# Shaping a nanobody against tRNA 5-hydroxyuridine methyltransferase

The starting design is a 126-residue nanobody that meets its target, tRNA 5-hydroxyuridine methyltransferase, with all three CDR loops. Every structure and binding change described here comes from computation, and none has been measured.

Target sequence: MIENFKNSSEYVQNLFKIENEVIKIVEKESLDDNVPIITREVLNYMIFEAKRIKAKNILEIGTATGFSGFFLGSIANENGGMLTTIEIDEKRYEKAVENFKKAKIFDKNNLILGNALEEIPKLNVENKYDFIFIDASKGQYKNFFEMSYKHLSDNGTIFIDNIMFRGIVAEKEENIPKRYKTIVKRLKEFIVELNEKYNFILLPFGDGVGIVRKQLI

Starting design: EVQLQASGGGLVQAGGSLRLSCAASGRSAYYNFMAWFRQAPGKEREFVTAINYSGTNKSYTDSVKGRFTISRDNAKNTVYLEMNSLKPEDTAVYYCATPRSLFPEQLRSPKLYDYWGQGTQVTVSS

Predicted starting complex, target first:
Amino acid sequence: MIENFKNSSEYVQNLFKIENEVIKIVEKESLDDNVPIITREVLNYMIFEAKRIKAKNILEIGTATGFSGFFLGSIANENGGMLTTIEIDEKRYEKAVENFKKAKIFDKNNLILGNALEEIPKLNVENKYDFIFIDASKGQYKNFFEMSYKHLSDNGTIFIDNIMFRGIVAEKEENIPKRYKTIVKRLKEFIVELNEKYNFILLPFGDGVGIVRKQLI
Amino acid sequence: EVQLQASGGGLVQAGGSLRLSCAASGRSAYYNFMAWFRQAPGKEREFVTAINYSGTNKSYTDSVKGRFTISRDNAKNTVYLEMNSLKPEDTAVYYCATPRSLFPEQLRSPKLYDYWGQGTQVTVSS
């Protein structure tokens, strides 16, 4: 058992180097502005999985400033496809557009300003995605998942960041802050449903990572 | 909500030229591919040309290659179709369209475009 999980996580984070100068600035500016972006160790794992399956068409729910989208979009483009990414916040969306232009991937990918609850149902029903990244409002994860699953390709993967709400879903009831009780209840119910009905794995890694695959093998 | 307005159609003699415009308004979909389709009487809507946001990726159906040129002005959110050496078989209603999300292999399929302008009539007399 890893006794010092915080130090181990920091060790792993420091091994992953970002070499693109534009994206280094995007990460720094996002952290300085308190924009919630994926941590490097979870990002590195997500990249590893997306590359392993040679993901061609990728859907991202929660663009933020485009940090994770840069990596997912680049993977998709190398495989002859594209990233579709959805952001509800206009300010973050405009920043992501600027960042994708600076990183020279804007023309190869599809950035959508809108509420994913409204935008995903409007996607063409024939559009299937090999990799779907859910990283947005935790109160909506069940809805985002169900809509996304309809668009998942036969061998596709859904990757859900922060599904354990930094581990709070595993706390004893008396230790859960009142302001979080509703969202923790929803996440617990969602996790149980995934475990019972889907090809699902839950990893106590980063802030909690959920992975669903449509293919059973 | 994206709204598209096509204009610039008219009557022209064979061998003549026309310039069509498609102005886009709204936020969410105008930036990806913008495409022109056409529909002649009694025929299905067919792909003519498309252009990506930066103008670096242009696609043309074979029958218009060398005669039609697509371009765009992103400051005006407008796409242009310069049609030269027009033939009577180019007679059709021309529609501009844009998708909400479209994979590269789906570019020529009108069924997969989400927003359509009103058409503009192009008539080429012999």

Numbering runs sequentially along each chain, without an antibody scheme, and mutations are always in the binder. In CDR1, Arg27 forms a salt bridge with target Glu90, and Tyr31 rests on target Phe106. In CDR2, Tyr53 lies against target Lys101 and Phe106, while Ser54 hydrogen-bonds to target Asp107. In CDR3, Arg100 pairs with target Glu119 near the like-charged Lys122, and Phe103 sits among target Asn57, Asn127, Lys128 and Tyr129.

Each variant is compared with the parent sequence, meaning the best design up to that point.

## Across the three loops

Can T56I/L102F be regarded as beneficial for engaging the target?

Prediction: No, it is highly detrimental. In the parent, binder Thr56 grazes target Asp107 and binder Leu102 grazes target Met82. The variant has no reliable pose, so neither the lost hydroxyl nor the added bulk can be singled out.

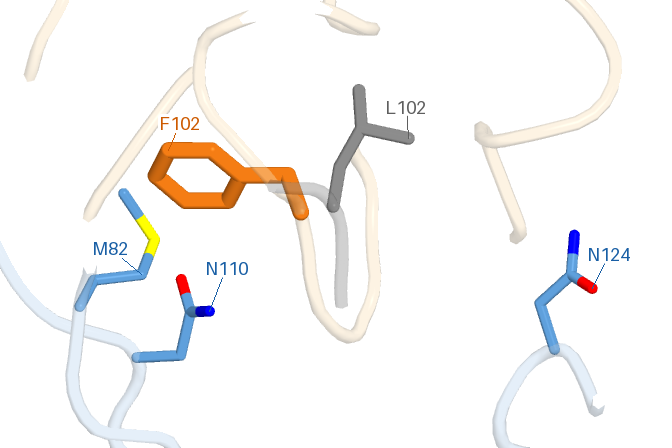
L102F near target Met82, Asn110 and Asn124, with the old side chain gray, the new one orange and target residues blue. Throughout, dashed lines are the polar contacts of just the one model drawn; a bond that most other predictions lack is treated as absent in the text.

Does Y31K/N52D/R100H/E105L compromise binding?

Prediction: Yes, severely, and the model cannot place the variant with confidence. The binder gives up the Tyr31 ring on target Phe106 and the Arg100 charge facing target Glu119, while its Asp52 could repel target Asp107. Binder Glu105 had only brushed target Lys56 and Asn57. Any of these changes may contribute.

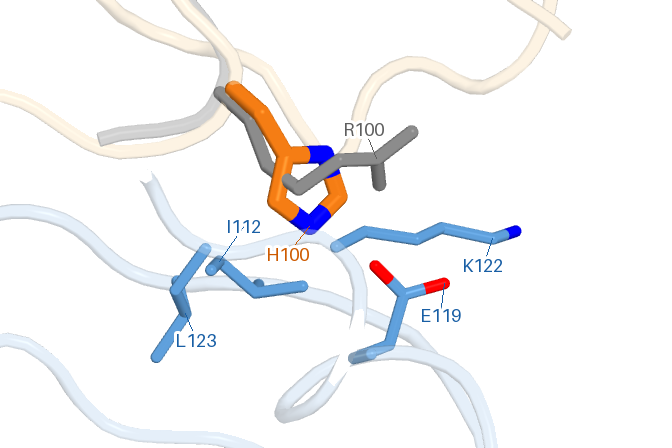
R100H, laid onto the earlier design's pose, near target Ile112, Glu119, Lys122 and Leu123.

How does predicted affinity change with S28H/S101A?

Prediction: It rises, and this variant becomes the parent. Binder Ser28 scarcely reached target Leu113, whereas His28 hydrogen-bonds to target Glu90 and Glu94 and lies against Tyr93 and Leu113. Binder Ala101 trades serine's hydrogen bonds to target Thr84 and Asn127 for packing against Asn110. The backbone bond to target Asn110 passes from binder Arg100 to Leu102, suggesting that CDR3 settles differently. Either mutation could be responsible.

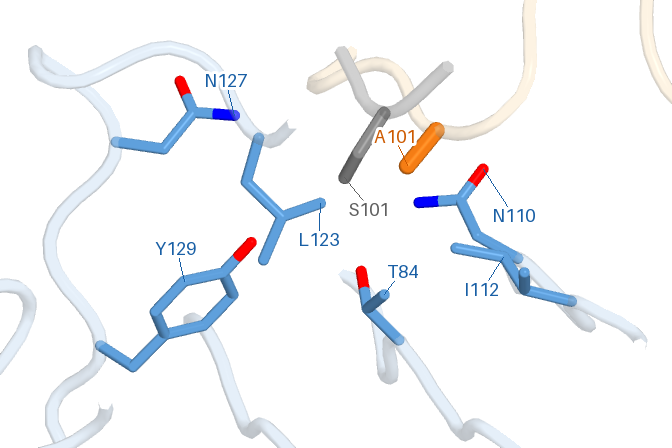
S101A among target Thr84, Asn110, Ile112 and Asn127.

## CDR2's tyrosine and the flanking loops

Relative to the parent sequence, is H28T/Y53W a tighter or a looser binder?

Prediction: Neither; affinity roughly matches, and the parent stays. Binder Thr28 retains none of histidine's contacts. Binder Trp53 covers target Lys101, Phe106 and Asp107 as tyrosine did, without the hydrogen bond to Lys101. Both lost features may be dispensable, unless the mutations offset each other.

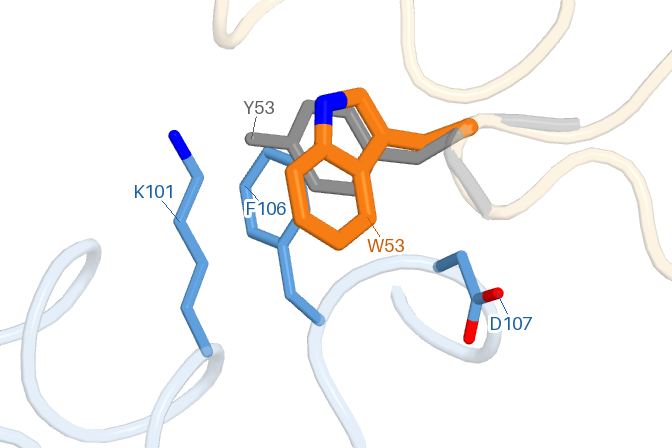
Y53W beside target Lys101, Phe106 and Asp107.

Is Y53W/R100S expected to improve on the parent sequence?

Prediction: No, it is a long step backward, with no dependable pose. Since Trp53 was tolerated in the previous variant, suspicion falls on binder Ser100, which is too short to reproduce arginine's packing on target Ile112 and cannot form its salt bridge to Glu119.

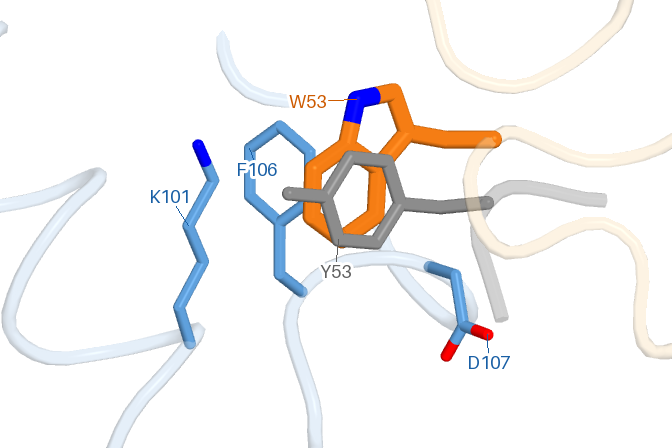
Y53W with target Lys101, Phe106 and Asp107.

Does H28R/L102S/F103S/Q106L benefit engagement of the target?

Prediction: No, it is very harmful, and no convincing pose emerges. The binder loses the Phe103 ring against target Asn57, Asn127 and Tyr129, and the Gln106 amide that bonds to target Asn127. Its Leu102 shrinks, and its His28 beside target Glu90 and Glu94 is replaced. Stripping CDR3 of hydrophobic bulk is a plausible cause, but it is not isolated.

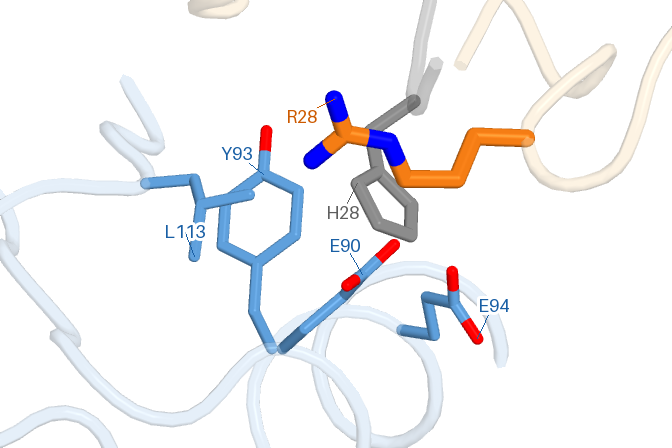
H28R near target Glu90, Tyr93, Glu94 and Leu113.

## CDR3 and the CDR1 edge

Does P104L weaken binding?

Prediction: It doesn't; it strengthens it, and the mutation is carried forward. Binder Leu104 touches target Met82 as proline did. Binder Leu102 now joins it there, and binder Glu105 hydrogen-bonds to target Asn57, although contacts with target Tyr93 and Asn124 fade. Leucine suits methionine's greasy side chain, and removing proline's ring may let the loop fit more closely.

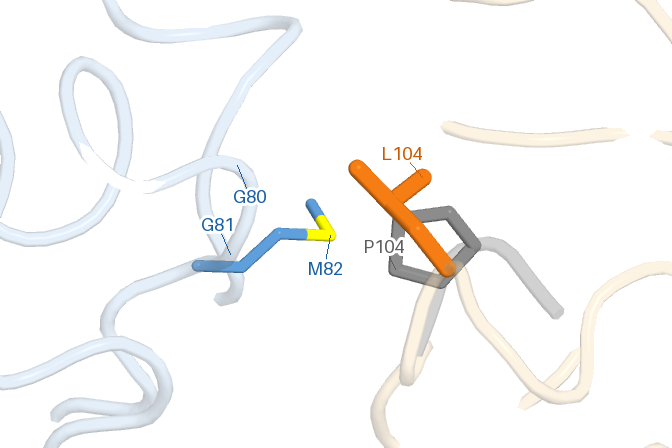
P104L beside target Gly80, Gly81 and Met82.

What happens to predicted affinity with H28T/L112G?

Prediction: It rises, giving a new parent. Binder His28 had contacted target Glu90 and Leu113, and binder Leu112 had skimmed target Asn127. Neither replacement holds a steady contact, and binder Asn52 loses a hydrogen bond to target Asp107. The contacts do not explain this gain.

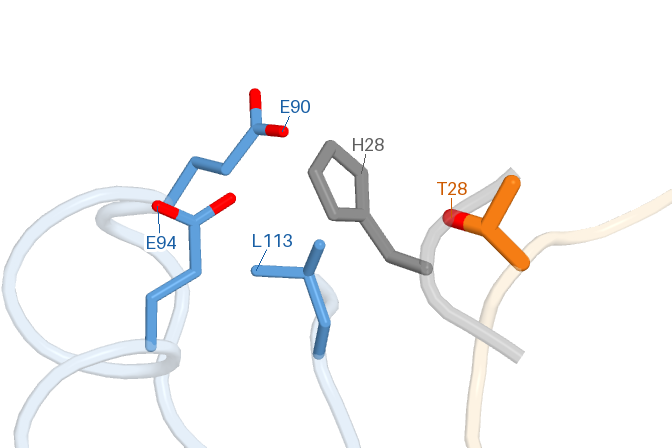
H28T near target Glu90, Glu94 and Leu113.

Does Y30F/R100F bind more tightly or more loosely than the parent sequence?

Prediction: More loosely, so it is set aside. Binder position 30 has no lasting target contact either way. Binder Arg100, which in this parent rests against target Lys122, becomes a phenylalanine touching target Ile112, Glu119, Lys122 and Leu123. More packing without a like-charge pairing looks attractive, but an uncharged ring may be a poor neighbor for that glutamate.

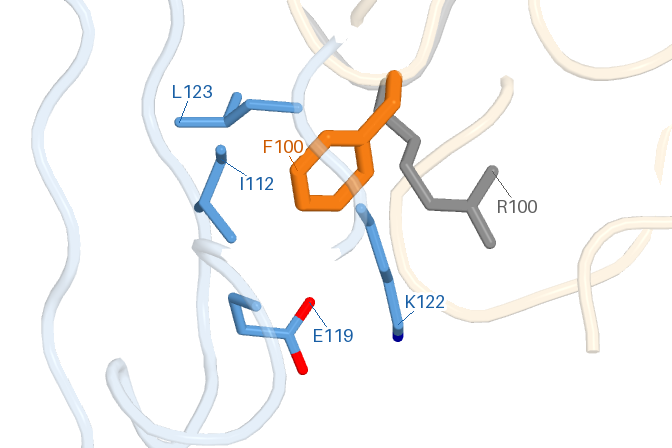
R100F among target Ile112, Glu119, Lys122 and Leu123.

## Around target Asp107 and Met82

Would T28H/S54H be an improvement on the parent sequence?

Prediction: No, the two are roughly equal, and the parent is retained. Binder His54 preserves serine's backbone and side-chain hydrogen bonds to target Asp107 and adds packing. Binder His28 finds no steady partner this time, though binder Tyr30 reaches target Tyr93 and Glu94. The added contacts bring no clear benefit.

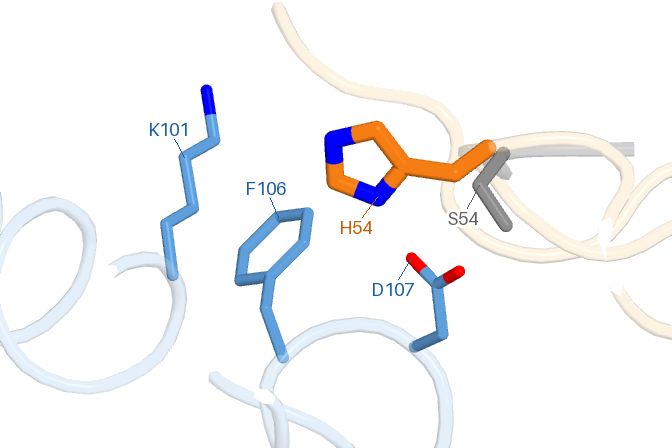
S54H beside target Lys101, Phe106 and Asp107.

Can S54Y/L102F be considered helpful for engaging the target?

Prediction: No, it is strongly detrimental. Binder Tyr54 leans on target Asp107 but loses both of serine's hydrogen bonds, although binder Asn52 regains one. Binder Phe102 keeps leucine's contacts with target Met82 and Asn110. L102F also appeared in an earlier poor variant, hinting that the ring fits badly, though the contacts hardly account for so large a drop.

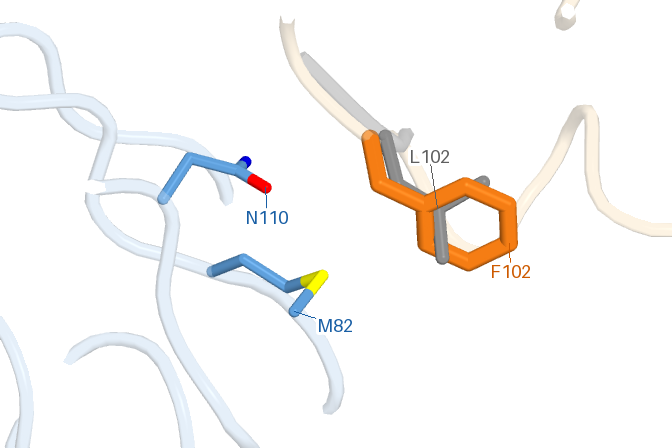
L102F with target Met82 and Asn110.

Is binding compromised by Y53V/F103P?

Prediction: Yes, badly, and the pose becomes uncertain. Two binder rings disappear: Tyr53 from target Phe106, and Phe103 from target Asn57, Asn127, Lys128 and Tyr129. The smaller replacements probably cannot cover these surfaces, and proline may also distort CDR3.

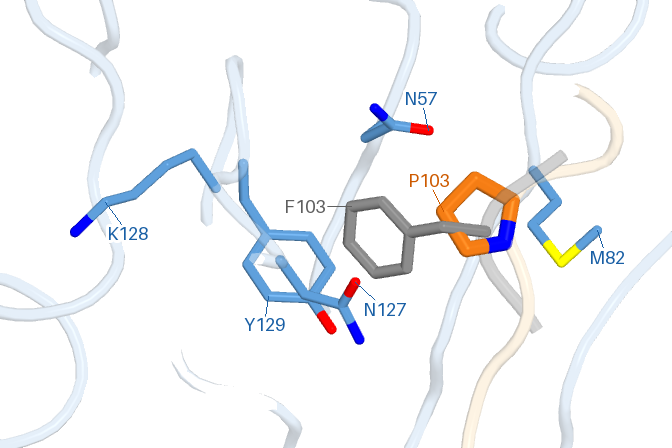
F103P near target Asn57, Asn127, Lys128 and Tyr129.

How does predicted affinity respond to T28H/A29S/N52T/S54F?

Prediction: It rises, and all four mutations are kept. Binder Phe54 gives up serine's side-chain bond to target Asp107 but keeps the backbone bond and spreads over target Lys101, Phe106 and Asp107. Binder Thr52 hydrogen-bonds to that aspartate, which asparagine only grazed. Binder His28 and Ser29 settle against target Tyr93. Thr52 may supply the polar partner while Phe54 adds coverage, but the credit cannot be divided.

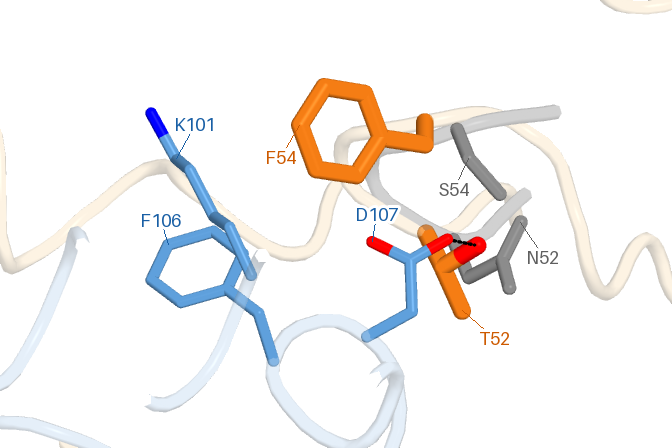
S54F and N52T beside target Lys101, Phe106 and Asp107.

Compared with the parent sequence, is R27K/L102K tighter or looser?

Prediction: Much looser, so the parent stands. Binder Lys27 keeps neither arginine's salt bridge to target Glu119 nor its hydrogen bond to the backbone of target Leu113. Binder Lys102 still touches target Met82 and adds bonds to the backbone of target Asp107 and Asn109, but binder Phe33 loses its packing against all three. A charge in this snug spot may cost more than its new bonds return, though R27K could equally be responsible.

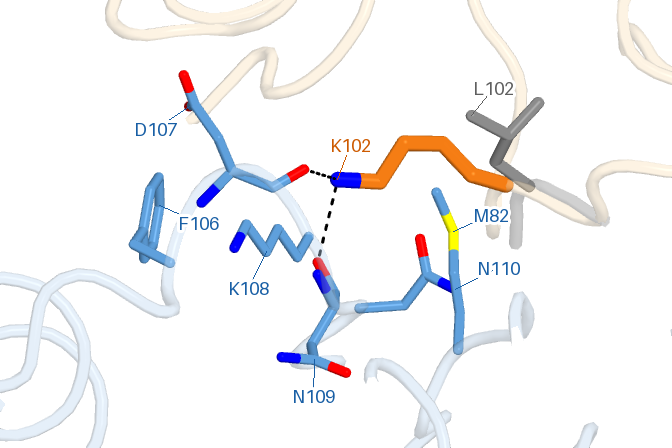
L102K among target Met82, Asp107, Asn109 and Asn110.

## The assembled interface

The best design carries S28H/A29S/N52T/S54F/S101A/P104L/L112G. It is predicted to bind far better than the starting design, with a confidently modelled interface.

Final design: EVQLQASGGGLVQAGGSLRLSCAASGRHSYYNFMAWFRQAPGKEREFVTAITYFGTNKSYTDSVKGRFTISRDNAKNTVYLEMNSLKPEDTAVYYCATPRALFLEQLRSPKGYDYWGQGTQVTVSS

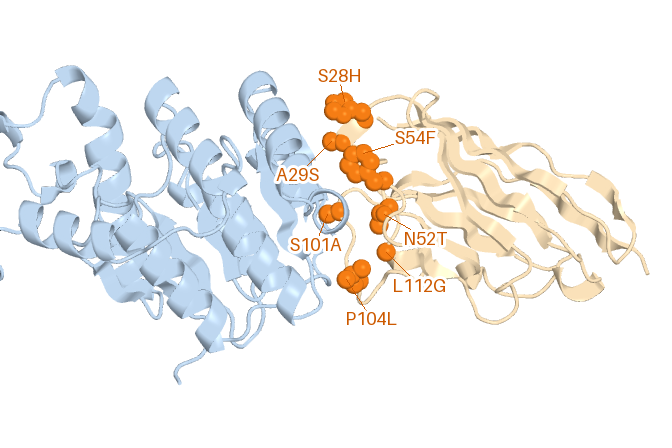
The final complex, with the target pale blue, the binder pale orange and side chains that differ from the start as orange spheres.

The predictions favor aromatic side chains at binder positions 53 and 54 over target Phe106, with threonines at 52 and 56 and the CDR2 backbone hydrogen-bonding to target Asp107. Around target Met82 they favor hydrophobic packing from binder Phe33, Leu102 and Leu104, with a small Ala101 against target Asn110. Only P104L shows its benefit alone.

They also favor keeping binder Phe103 against target Asn57, Asn127 and Tyr129, and arginines at binder positions 27 and 100 near target Glu119 and Lys122. Binder position 28 is more forgiving, accepting histidine or threonine.

The changes to avoid are replacing either arginine, shrinking the binder's rings at 53 and 103, and exchanging its Leu102 for an aromatic, polar or charged residue. Each comes with weaker predicted binding, though always alongside other mutations.